Editing an antibody against ribonuclease VapC

The target is ribonuclease VapC from Actinomycetes: MSRWYLDTSAALKLLVEEAESTALAQAIDDESPRLAASWLLETELRRASNRDPELTQHKVSEFLDGISLYEVPASLFREAGLLPGPNLRSLDALHLATAVRLGVDALVAYDLRLQSAARAVGVHVIAPA

The starting antibody Fv, with heavy (HC) and light (LC) chains each numbered sequentially: VH: QVQLQESGPGLVKPSETLSLTCTVSGFLSILYRYHWVRQAPGKGLEWLGVISANGKTSYNTPFTSRLTISVDTSKNQFSLKLSSVTAADTAVYYCARSRFGYFDHWGQGTLVTVSS VL: EIVLTQSPDFQSVTPKEKVTITCRASQSVRASLHWYQQKPDQSPKLLIKHATKLQSGIPSRFSGSGSGTDFTLTINSLEAEDAATYYCQQSVPYPYTFGQGTKLEIK

Predicted starting complex, target first:
């Protein structure tokens, strides 16, 4: 069974209609992966609900029920700080480090800096569009 | 394109259980929710309940004691059982799919008549 | 439970006229309000999603407006094929609910 890690931008495309939303949903339907993320995703999505009138706390909760959320232990913070990519933001580094620790089959990411860092550490990147 | 199709008996006797199945072309996606909606002749649309691909359900309040929605992912099907039916349960029954809160795909509907 | 009340229940209209249908929610649904068209013996068809967004393949004479509790579906320059029943639907929490419907007939 494939396991795909979702960063927050990918998760938002599944919750709020954006240009890539249809392609991403189709790719997930075609592969039927287990979807994974860190607990960071919960905080990020619930905060996004405050900013987007199409996104309710109910929809966030319903979406997260289908996602395997993983803790980010202290050791993972050091690993995230050591990832390549001089312009990789700290939160994205934590997502990538989690994906690496989980041994995911793919990282779903649309940010070019995150994609580049992921490829540099051998993580398969997908960004259906 | 996903397609949904209802199947099941068109006639059910009072006090018995109405049982319907919706077949989804392709597969049951974890990104979508699968719903039953009905419409009595000449009346409006009534939401009955929902199920996820992992089997989590929510039912409309009047139906919590009589309604069971289930899923069989190996057959790409989800089902409705409504117990203790009366003539008031005569309706066209639709299955439908949602992701963003709206129903983007509907079955064609199947009429179920509750009659002796 | 969020109750959606549509107005009018029924309207007989002349082609090429502008038609408005309203939907009032018993409490705020923000932008989570959607509009459907249903012709006799057919499944409902999505017209407007998220209060204002036209579904792909739907003619531009259809539009939606509103947020919170008060919503409007507008048909600019009604065509004969628009004779149908129209429903609003909210998707904030379960249970999802529909308005009672507005039937449009062509004179």
């Amino acid at each position: 069974m494939s396991r795909w890690y979702l960063d927050t931008s990918a998760a938002l495309k599944l919750l709020v209609e954006e240009a890539e939303s249809t392609a991403l949903a189709q790719a997930i339907d075609d592969e039927s992966p287990r979807l994974a993320a860190s607990w960071l995703l919960e905080t990020e999505l619930r905060r996004a609900s405050n900013r987007d009138p199409e996104l309710t706390q109910h929809k966030v909760s319903e979406f997260l029920d289908g996602i395997s959320l993983y803790e980010v232990p202290a050791s993972l913070f050091r690993e995230a700080g050591l990832l390549p990519g001089p312009n990789l933001r700290s939160l994205d580094a934590l997502h990538l480090a989690t994906a690496v620790r989980l041994g995911v089959d793919a990282l779903v990411a649309y940010d070019l800096r995150l994609q580049s860092a992921a490829r540099a550490v051998g993580v398969h990147v997908i960004a259906p569009a | 394109q996903v397609q949904l199709q209802e199947s099941g008996p068109g006639l059910v006797k009072p006090s018995e259980t109405l049982s319907l199945t919706c077949t989804v072309s392709g597969f049951l996606s974890i990104l979508y929710r699968y719903h039953w909606v009905r419409q009595a002749p000449g009346k409006g649309l009534e939401w009955l309940g929902v199920i996820s691909a992992n089997g989590k359900t929510s039912y409309n309040t009047p139906f919590t004691s009589r309604l069971t929605i289930s899923v069989d992912t190996s057959k790409n099907q989800f089902s409705l059982k409504l117990s203790s039916v009366t003539a008031a349960d005569t309706a066209v029954y639709y299955c439908a799919r949602s992701r963003f809160g709206y129903f983007d795909h509907w079955g064609q509907g199947t009429l179920v008549t509750v009659s002796s | 439970e969020i109750v959606l009340t549509q107005s009018p229940d029924f309207q007989s209209v002349t082609p090429k006229e502008k038609v408005t249908i309203t939907c009032r929610a018993s409490q705020s649904v923000r932008a989570s309000l959607h509009w459907y068209q249903q012709k006799p013996d057919q499944s409902p068809k999505l017209l407007i999603k998220h209060a204002t967004k036209l579904q792909s393949g739907i003619p531009s004479r259809f539009s939606g407006s509103g947020s919170g509790t008060d919503f409007t579906l507008t048909i600019n320059s009604l065509e004969a094929e628009d004779a149908a029943t129209y429903y609003c639907q909210q998707s904030v929490p379960y249970p999802y609910t529909f308005g009672q419907g507005t039937k449009l007939e062509i004179k």

Every structure and binding outcome here is a computer prediction, not a measurement.

Problem: What does HC K56N+R99M do? HC K56 forms a salt bridge with target D65, while HC R99 only grazes target L14, S21 and A25.

Solution: The mutant is a better predicted binder and becomes the working design. HC N56 hydrogen-bonds to target D65, and HC M99 rests against target L14 and A25. Methionine probably suits this nonpolar patch better than charged arginine, though either edit could be responsible.

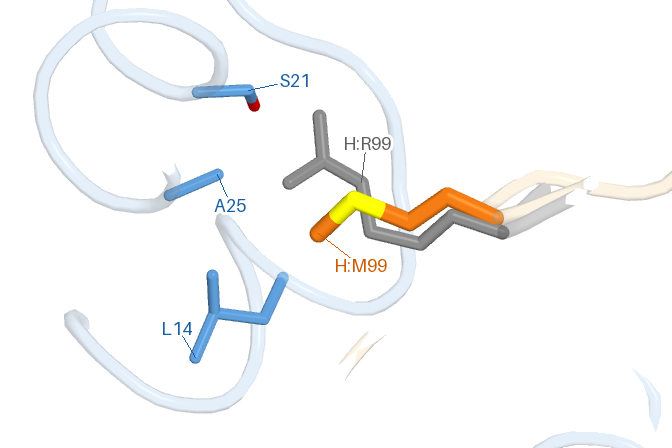
HC R99M, with the old side chain gray, the new one orange, and target L14, S21 and A25 blue. Throughout, dashed lines are the polar contacts of just the one model drawn; only those that persist from model to model count as bonds in the text.

Problem: HC S29 hydrogen-bonds to target D29, and HC I30 leans on target L35. How does HC S29R+I30T fare?

Solution: It is a much poorer predicted binder. HC R29 gains a salt bridge to target D29 and a hydrogen bond to target S32, but HC T30 lets go of target L35. The lost hydrophobic contact may outweigh the polar gains.

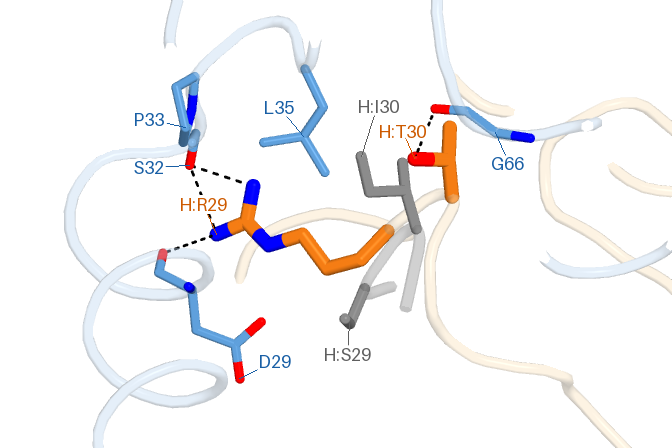
HC S29R+I30T beside target D29, S32, P33, L35 and G66.

Problem: What about HC Y102P + LC Y94R? HC Y102 hydrogen-bonds to target E17, and LC Y94 lies against target H58 and E62, hydrogen-bonding to the latter.

Solution: The result is a far poorer predicted binder, docked differently. HC P102 has no lasting contact, and LC R94 merely brushes target S32. The tyrosines plausibly help hold the original orientation.

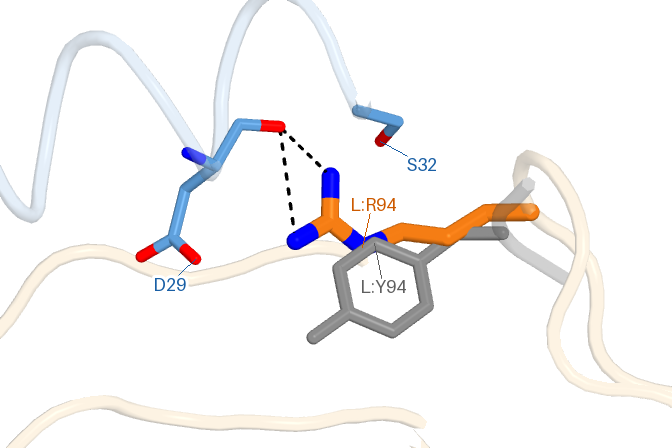
LC Y94R near target D29 and S32, with the binders superimposed.

Problem: HC Y32 lightly touches target D29, as LC A31 does target P53 and E54. What follows from HC Y32D + LC A31R?

Solution: This mutant is a much poorer predicted binder. The antibody shifts, neither new residue finds a steady partner, and HC M99 leaves target L14. Repulsion between HC D32 and target D29 may contribute.

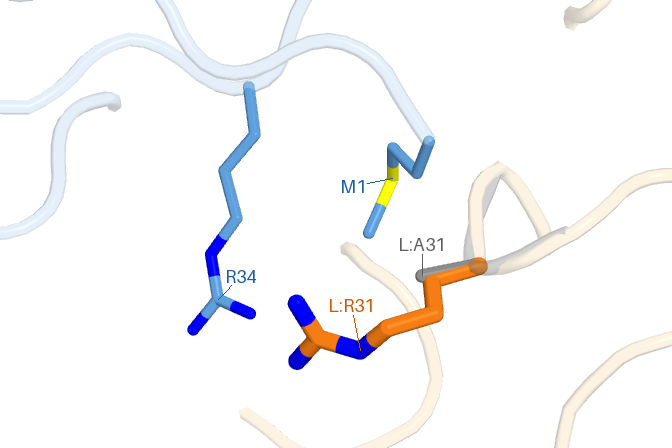
LC A31R with target M1 and R34, the binders overlaid.

Problem: How does HC Y102K + LC R30N compare? HC Y102 lies along target E17, while LC R30 touches target P53 and hydrogen-bonds to the backbone of target S49 and D52.

Solution: The pair makes a far poorer predicted binder. HC K102 forms a salt bridge with target E17 and LC N30 bonds to the backbone of target P53, but LC H50 and LC K53 lose contacts with target E54. Charge pairing may be no substitute for tyrosine's ring.

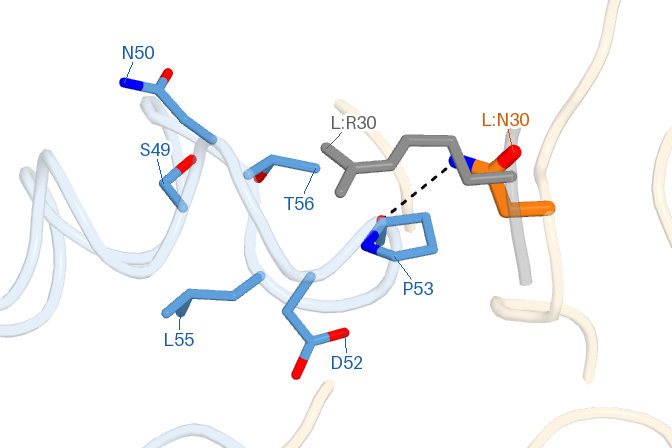
LC R30N among target S49, N50, D52, P53, L55 and T56.

Problem: LC P93 skims target H58, and LC Y94 engages target H58 and E62. What happens with LC P93Q+Y94S?

Solution: It is a poorer predicted binder. Both new residues only graze target H58, and HC R33 loses its salt bridge to target E62. Serine is probably too short to fill the tyrosine's place.

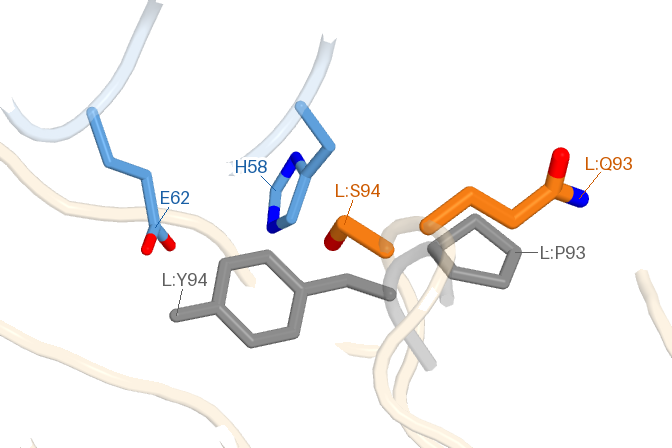
LC P93Q+Y94S beside target H58 and E62.

Problem: What does HC S29D + LC Y94D change? The outgoing residues hydrogen-bond to target D29 and E62, respectively.

Solution: The two aspartates yield a poorer predicted binder. HC D29 sits close to the like charge of target D29, and LC D94 makes no stable contact. This acidic surface likely repels added acids.

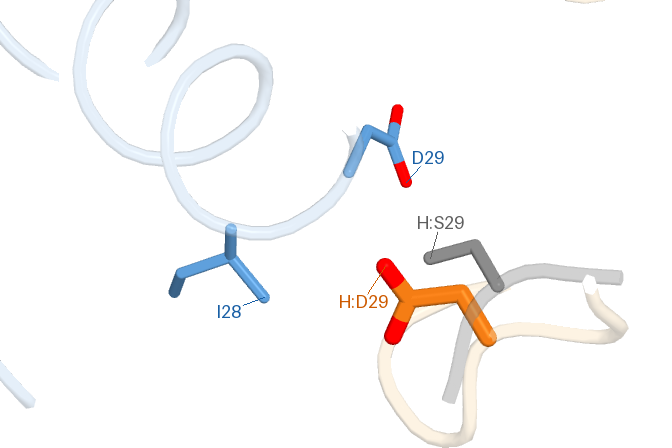
HC S29D next to target I28 and D29.

Problem: HC I30 contacts target L35, and LC R30 reaches target S49, D52 and P53. What comes of HC I30F + LC R30F?

Solution: A better predicted binder emerges and becomes the working design. HC F30 covers target L35 and G66, and LC F30 lies on target P53 and E54. The LC A31 backbone and LC S32 gain hydrogen bonds to target E54, although LC K53 loses its salt bridge there and LC Y94 its hydrogen bond to target E62. Broad rings seem to suit these surfaces, but their separate contributions are unknown.

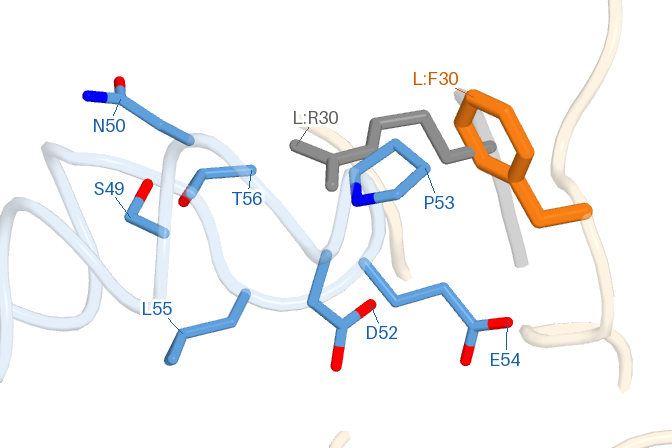
LC R30F with target S49, N50, D52, P53, E54, L55 and T56.

Problem: What if HC F30E + LC F30R replaces both rings, one on target L35 and G66, the other on target P53 and E54?

Solution: That gives a much poorer predicted binder. HC E30 hardly reaches target G66, and although LC R30 holds target P53, the two recent hydrogen bonds to target E54 vanish. Glutamate is probably a poor match for the greasy side chain of target L35.

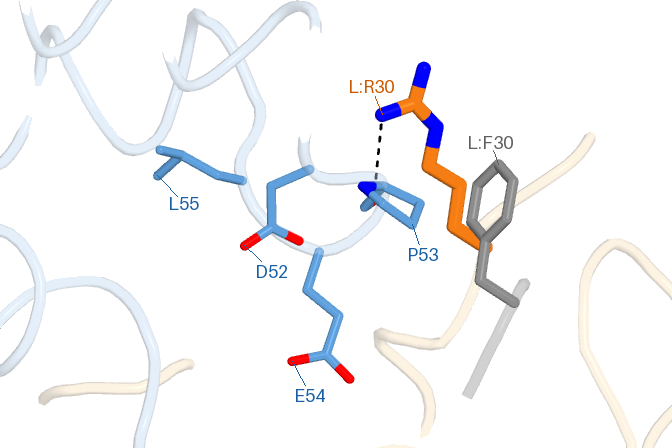
LC F30R beside target D52, P53, E54 and L55.

Problem: HC S29 bonds to target D29, and HC F30 spans target L35 and G66. Where does HC S29R+F30L land?

Solution: The mutant is a poorer predicted binder. HC R29 again pairs with target D29, but HC F27 loses its contact there, and HC L30 misses target L35. Shape apparently matters at HC 30, as well as hydrophobicity.

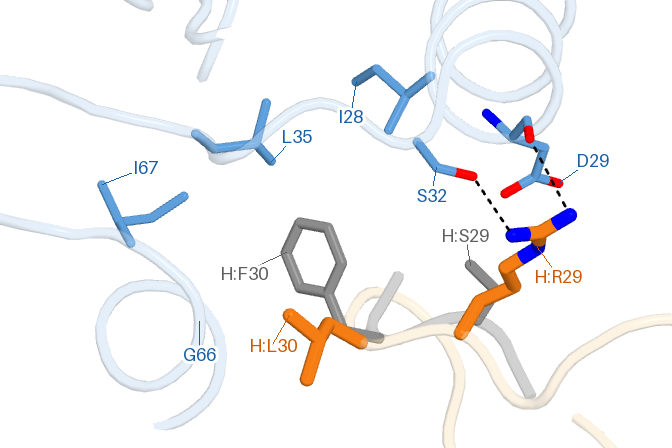
HC S29R+F30L among target I28, D29, S32, L35, G66 and I67.

Problem: What is the effect of HC Y32D + LC K49D? HC Y32 brushes target A25 and D29, and the framework residue LC K49 forms a salt bridge with target E17.

Solution: It is a far poorer predicted binder, in a different orientation. Neither aspartate keeps hold of the target. Each edit places an acid near a target acid, so repulsion is a likely cause.

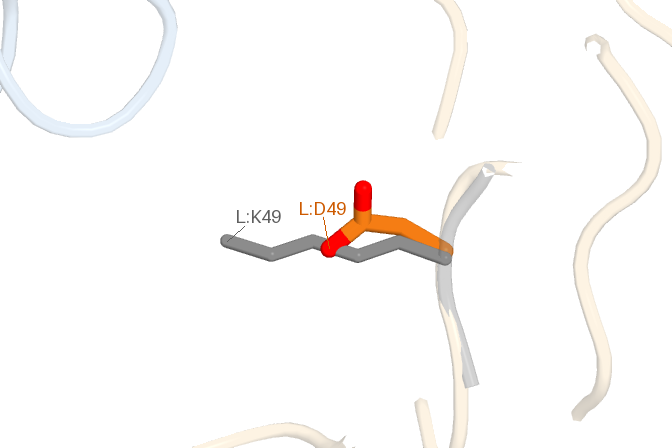
LC K49D with the binders superimposed and no target residue near enough to draw.

Problem: LC F30 rests on target P53 and E54, while LC V92 skims target T56 and K59. How does LC F30Y+V92E do?

Solution: These edits make a poorer predicted binder. LC Y30 keeps the ring's partners, and LC E92 lightly touches target P53, E54 and T56. The contacts offer no clear explanation, though an acid near target E54 may be unfavorable.

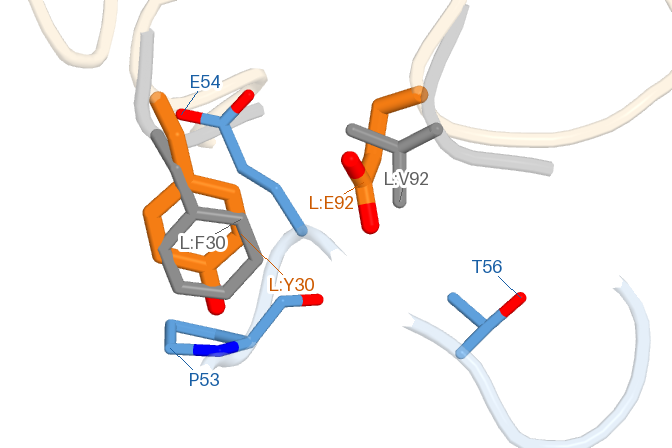
LC F30Y+V92E near target P53, E54 and T56.

Problem: What does HC Y32R+R33H bring? HC Y32 only grazes target A25 and D29, while HC R33 grips target E62 through packing, a salt bridge and a hydrogen bond to its backbone.

Solution: This is a better predicted binder, carried forward as the working design. HC R32 forms a salt bridge with target D29, and HC H33 still touches and hydrogen-bonds to target E62. The new charge pair may offset the hydrogen bonds that HC S29 and HC N56 lose, though neither edit is tested alone.

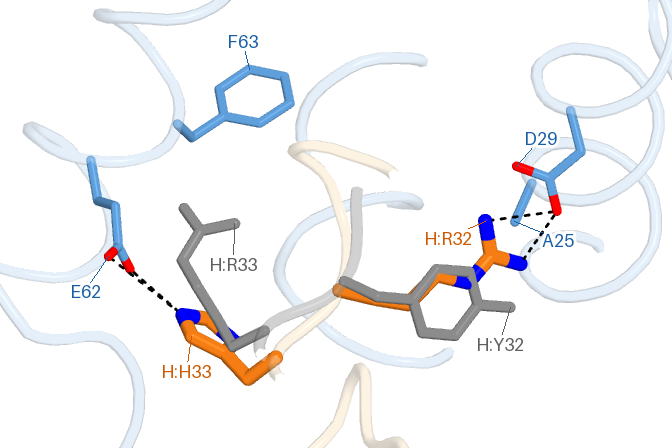
HC Y32R+R33H with target A25, D29, E62 and F63.

Problem: HC R32 pairs with target D29, and LC S32 hydrogen-bonds to target E54. What about HC R32N + LC S32V?

Solution: A much poorer predicted binder results. HC N32 scarcely meets target D29. LC V32 sits against target E54 but has no hydroxyl to offer, and the LC A31 backbone bond goes too. These polar losses probably account for the drop.

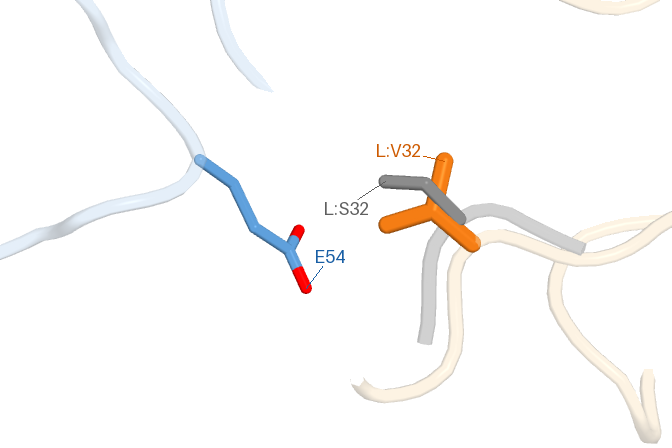
LC S32V beside target E54.

Problem: How does HC R32D + LC F30R turn out? HC R32 has its salt bridge to target D29, and LC F30 covers target P53 and E54.

Solution: The mutant is a far poorer predicted binder, and the antibody shifts. HC D32 has no steady partner, and LC R30 retains only target P53. Charge reversal beside target D29 is a plausible cause, consistent with both earlier aspartates here, though the lost ring may also matter.

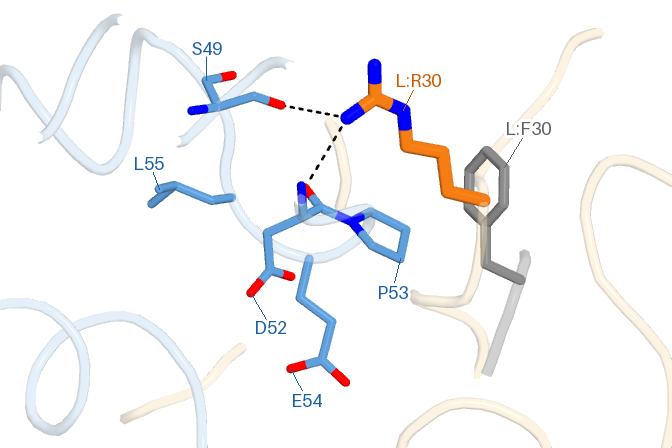
LC F30R with target S49, D52, P53, E54 and L55, the binders overlaid.

Problem: HC F27 leans on target D29, and the LC A31 backbone hydrogen-bonds to target E54. What does HC F27P + LC A31G do?

Solution: It is about as good a predicted binder, and the working design stays unchanged. HC P27 makes no lasting contact and LC G31 just brushes target E54, suggesting that neither original contact is essential.

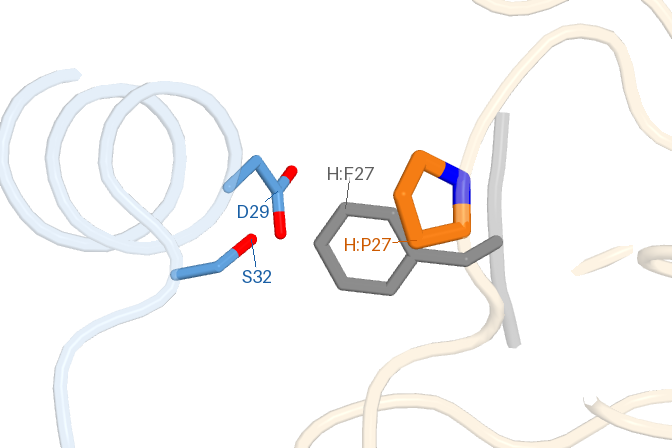
HC F27P near target D29 and S32.

The best design overall carries HC I30F+Y32R+R33H+K56N+R99M and LC R30F, and is a far better predicted binder than the start: VH: QVQLQESGPGLVKPSETLSLTCTVSGFLSFLRHYHWVRQAPGKGLEWLGVISANGNTSYNTPFTSRLTISVDTSKNQFSLKLSSVTAADTAVYYCARSMFGYFDHWGQGTLVTVSS VL: EIVLTQSPDFQSVTPKEKVTITCRASQSVFASLHWYQQKPDQSPKLLIKHATKLQSGIPSRFSGSGSGTDFTLTINSLEAEDAATYYCQQSVPYPYTFGQGTKLEIK

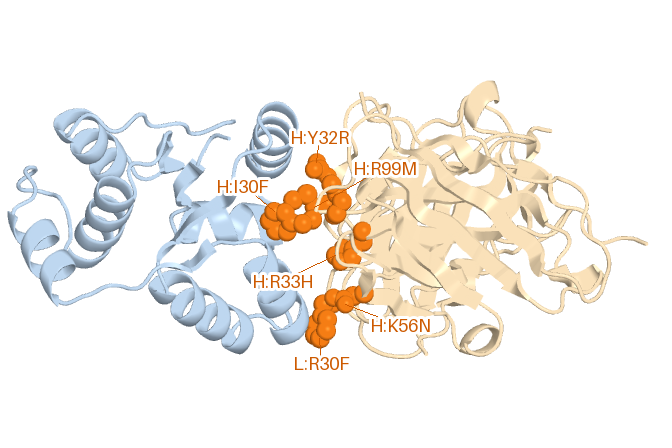
The final complex, with the target pale blue, the binder pale orange and side chains that differ from the start as orange spheres.

So what does VapC want from a binder? Because the edits come in pairs, lessons about single positions are inferences. The predictions favor hydrophobic side chains over the target's nonpolar patch: phenylalanine at HC 30 on target L35, F63 and G66, and methionine at HC 99 on target L14 and A25. The unedited HC L31 and HC F100 also gather around target L14. On the light chain, phenylalanine is favored at LC 30, against target P53 and E54.

Around that core, the predictions favor meeting the target's acids with positive charges or hydrogen-bond donors: HC R32 for target D29, HC H33 for target E62, LC S32 for target E54, and HC Y102, LC K49 and LC H50 for target E17. They disfavor acidic residues facing this surface, smaller or polar side chains at HC 30, and replacing the tyrosines at HC 102 or LC 94. A new salt bridge is no guarantee, since mutants with HC R29 or HC K102 gain one, lose packing and end up as poorer predicted binders.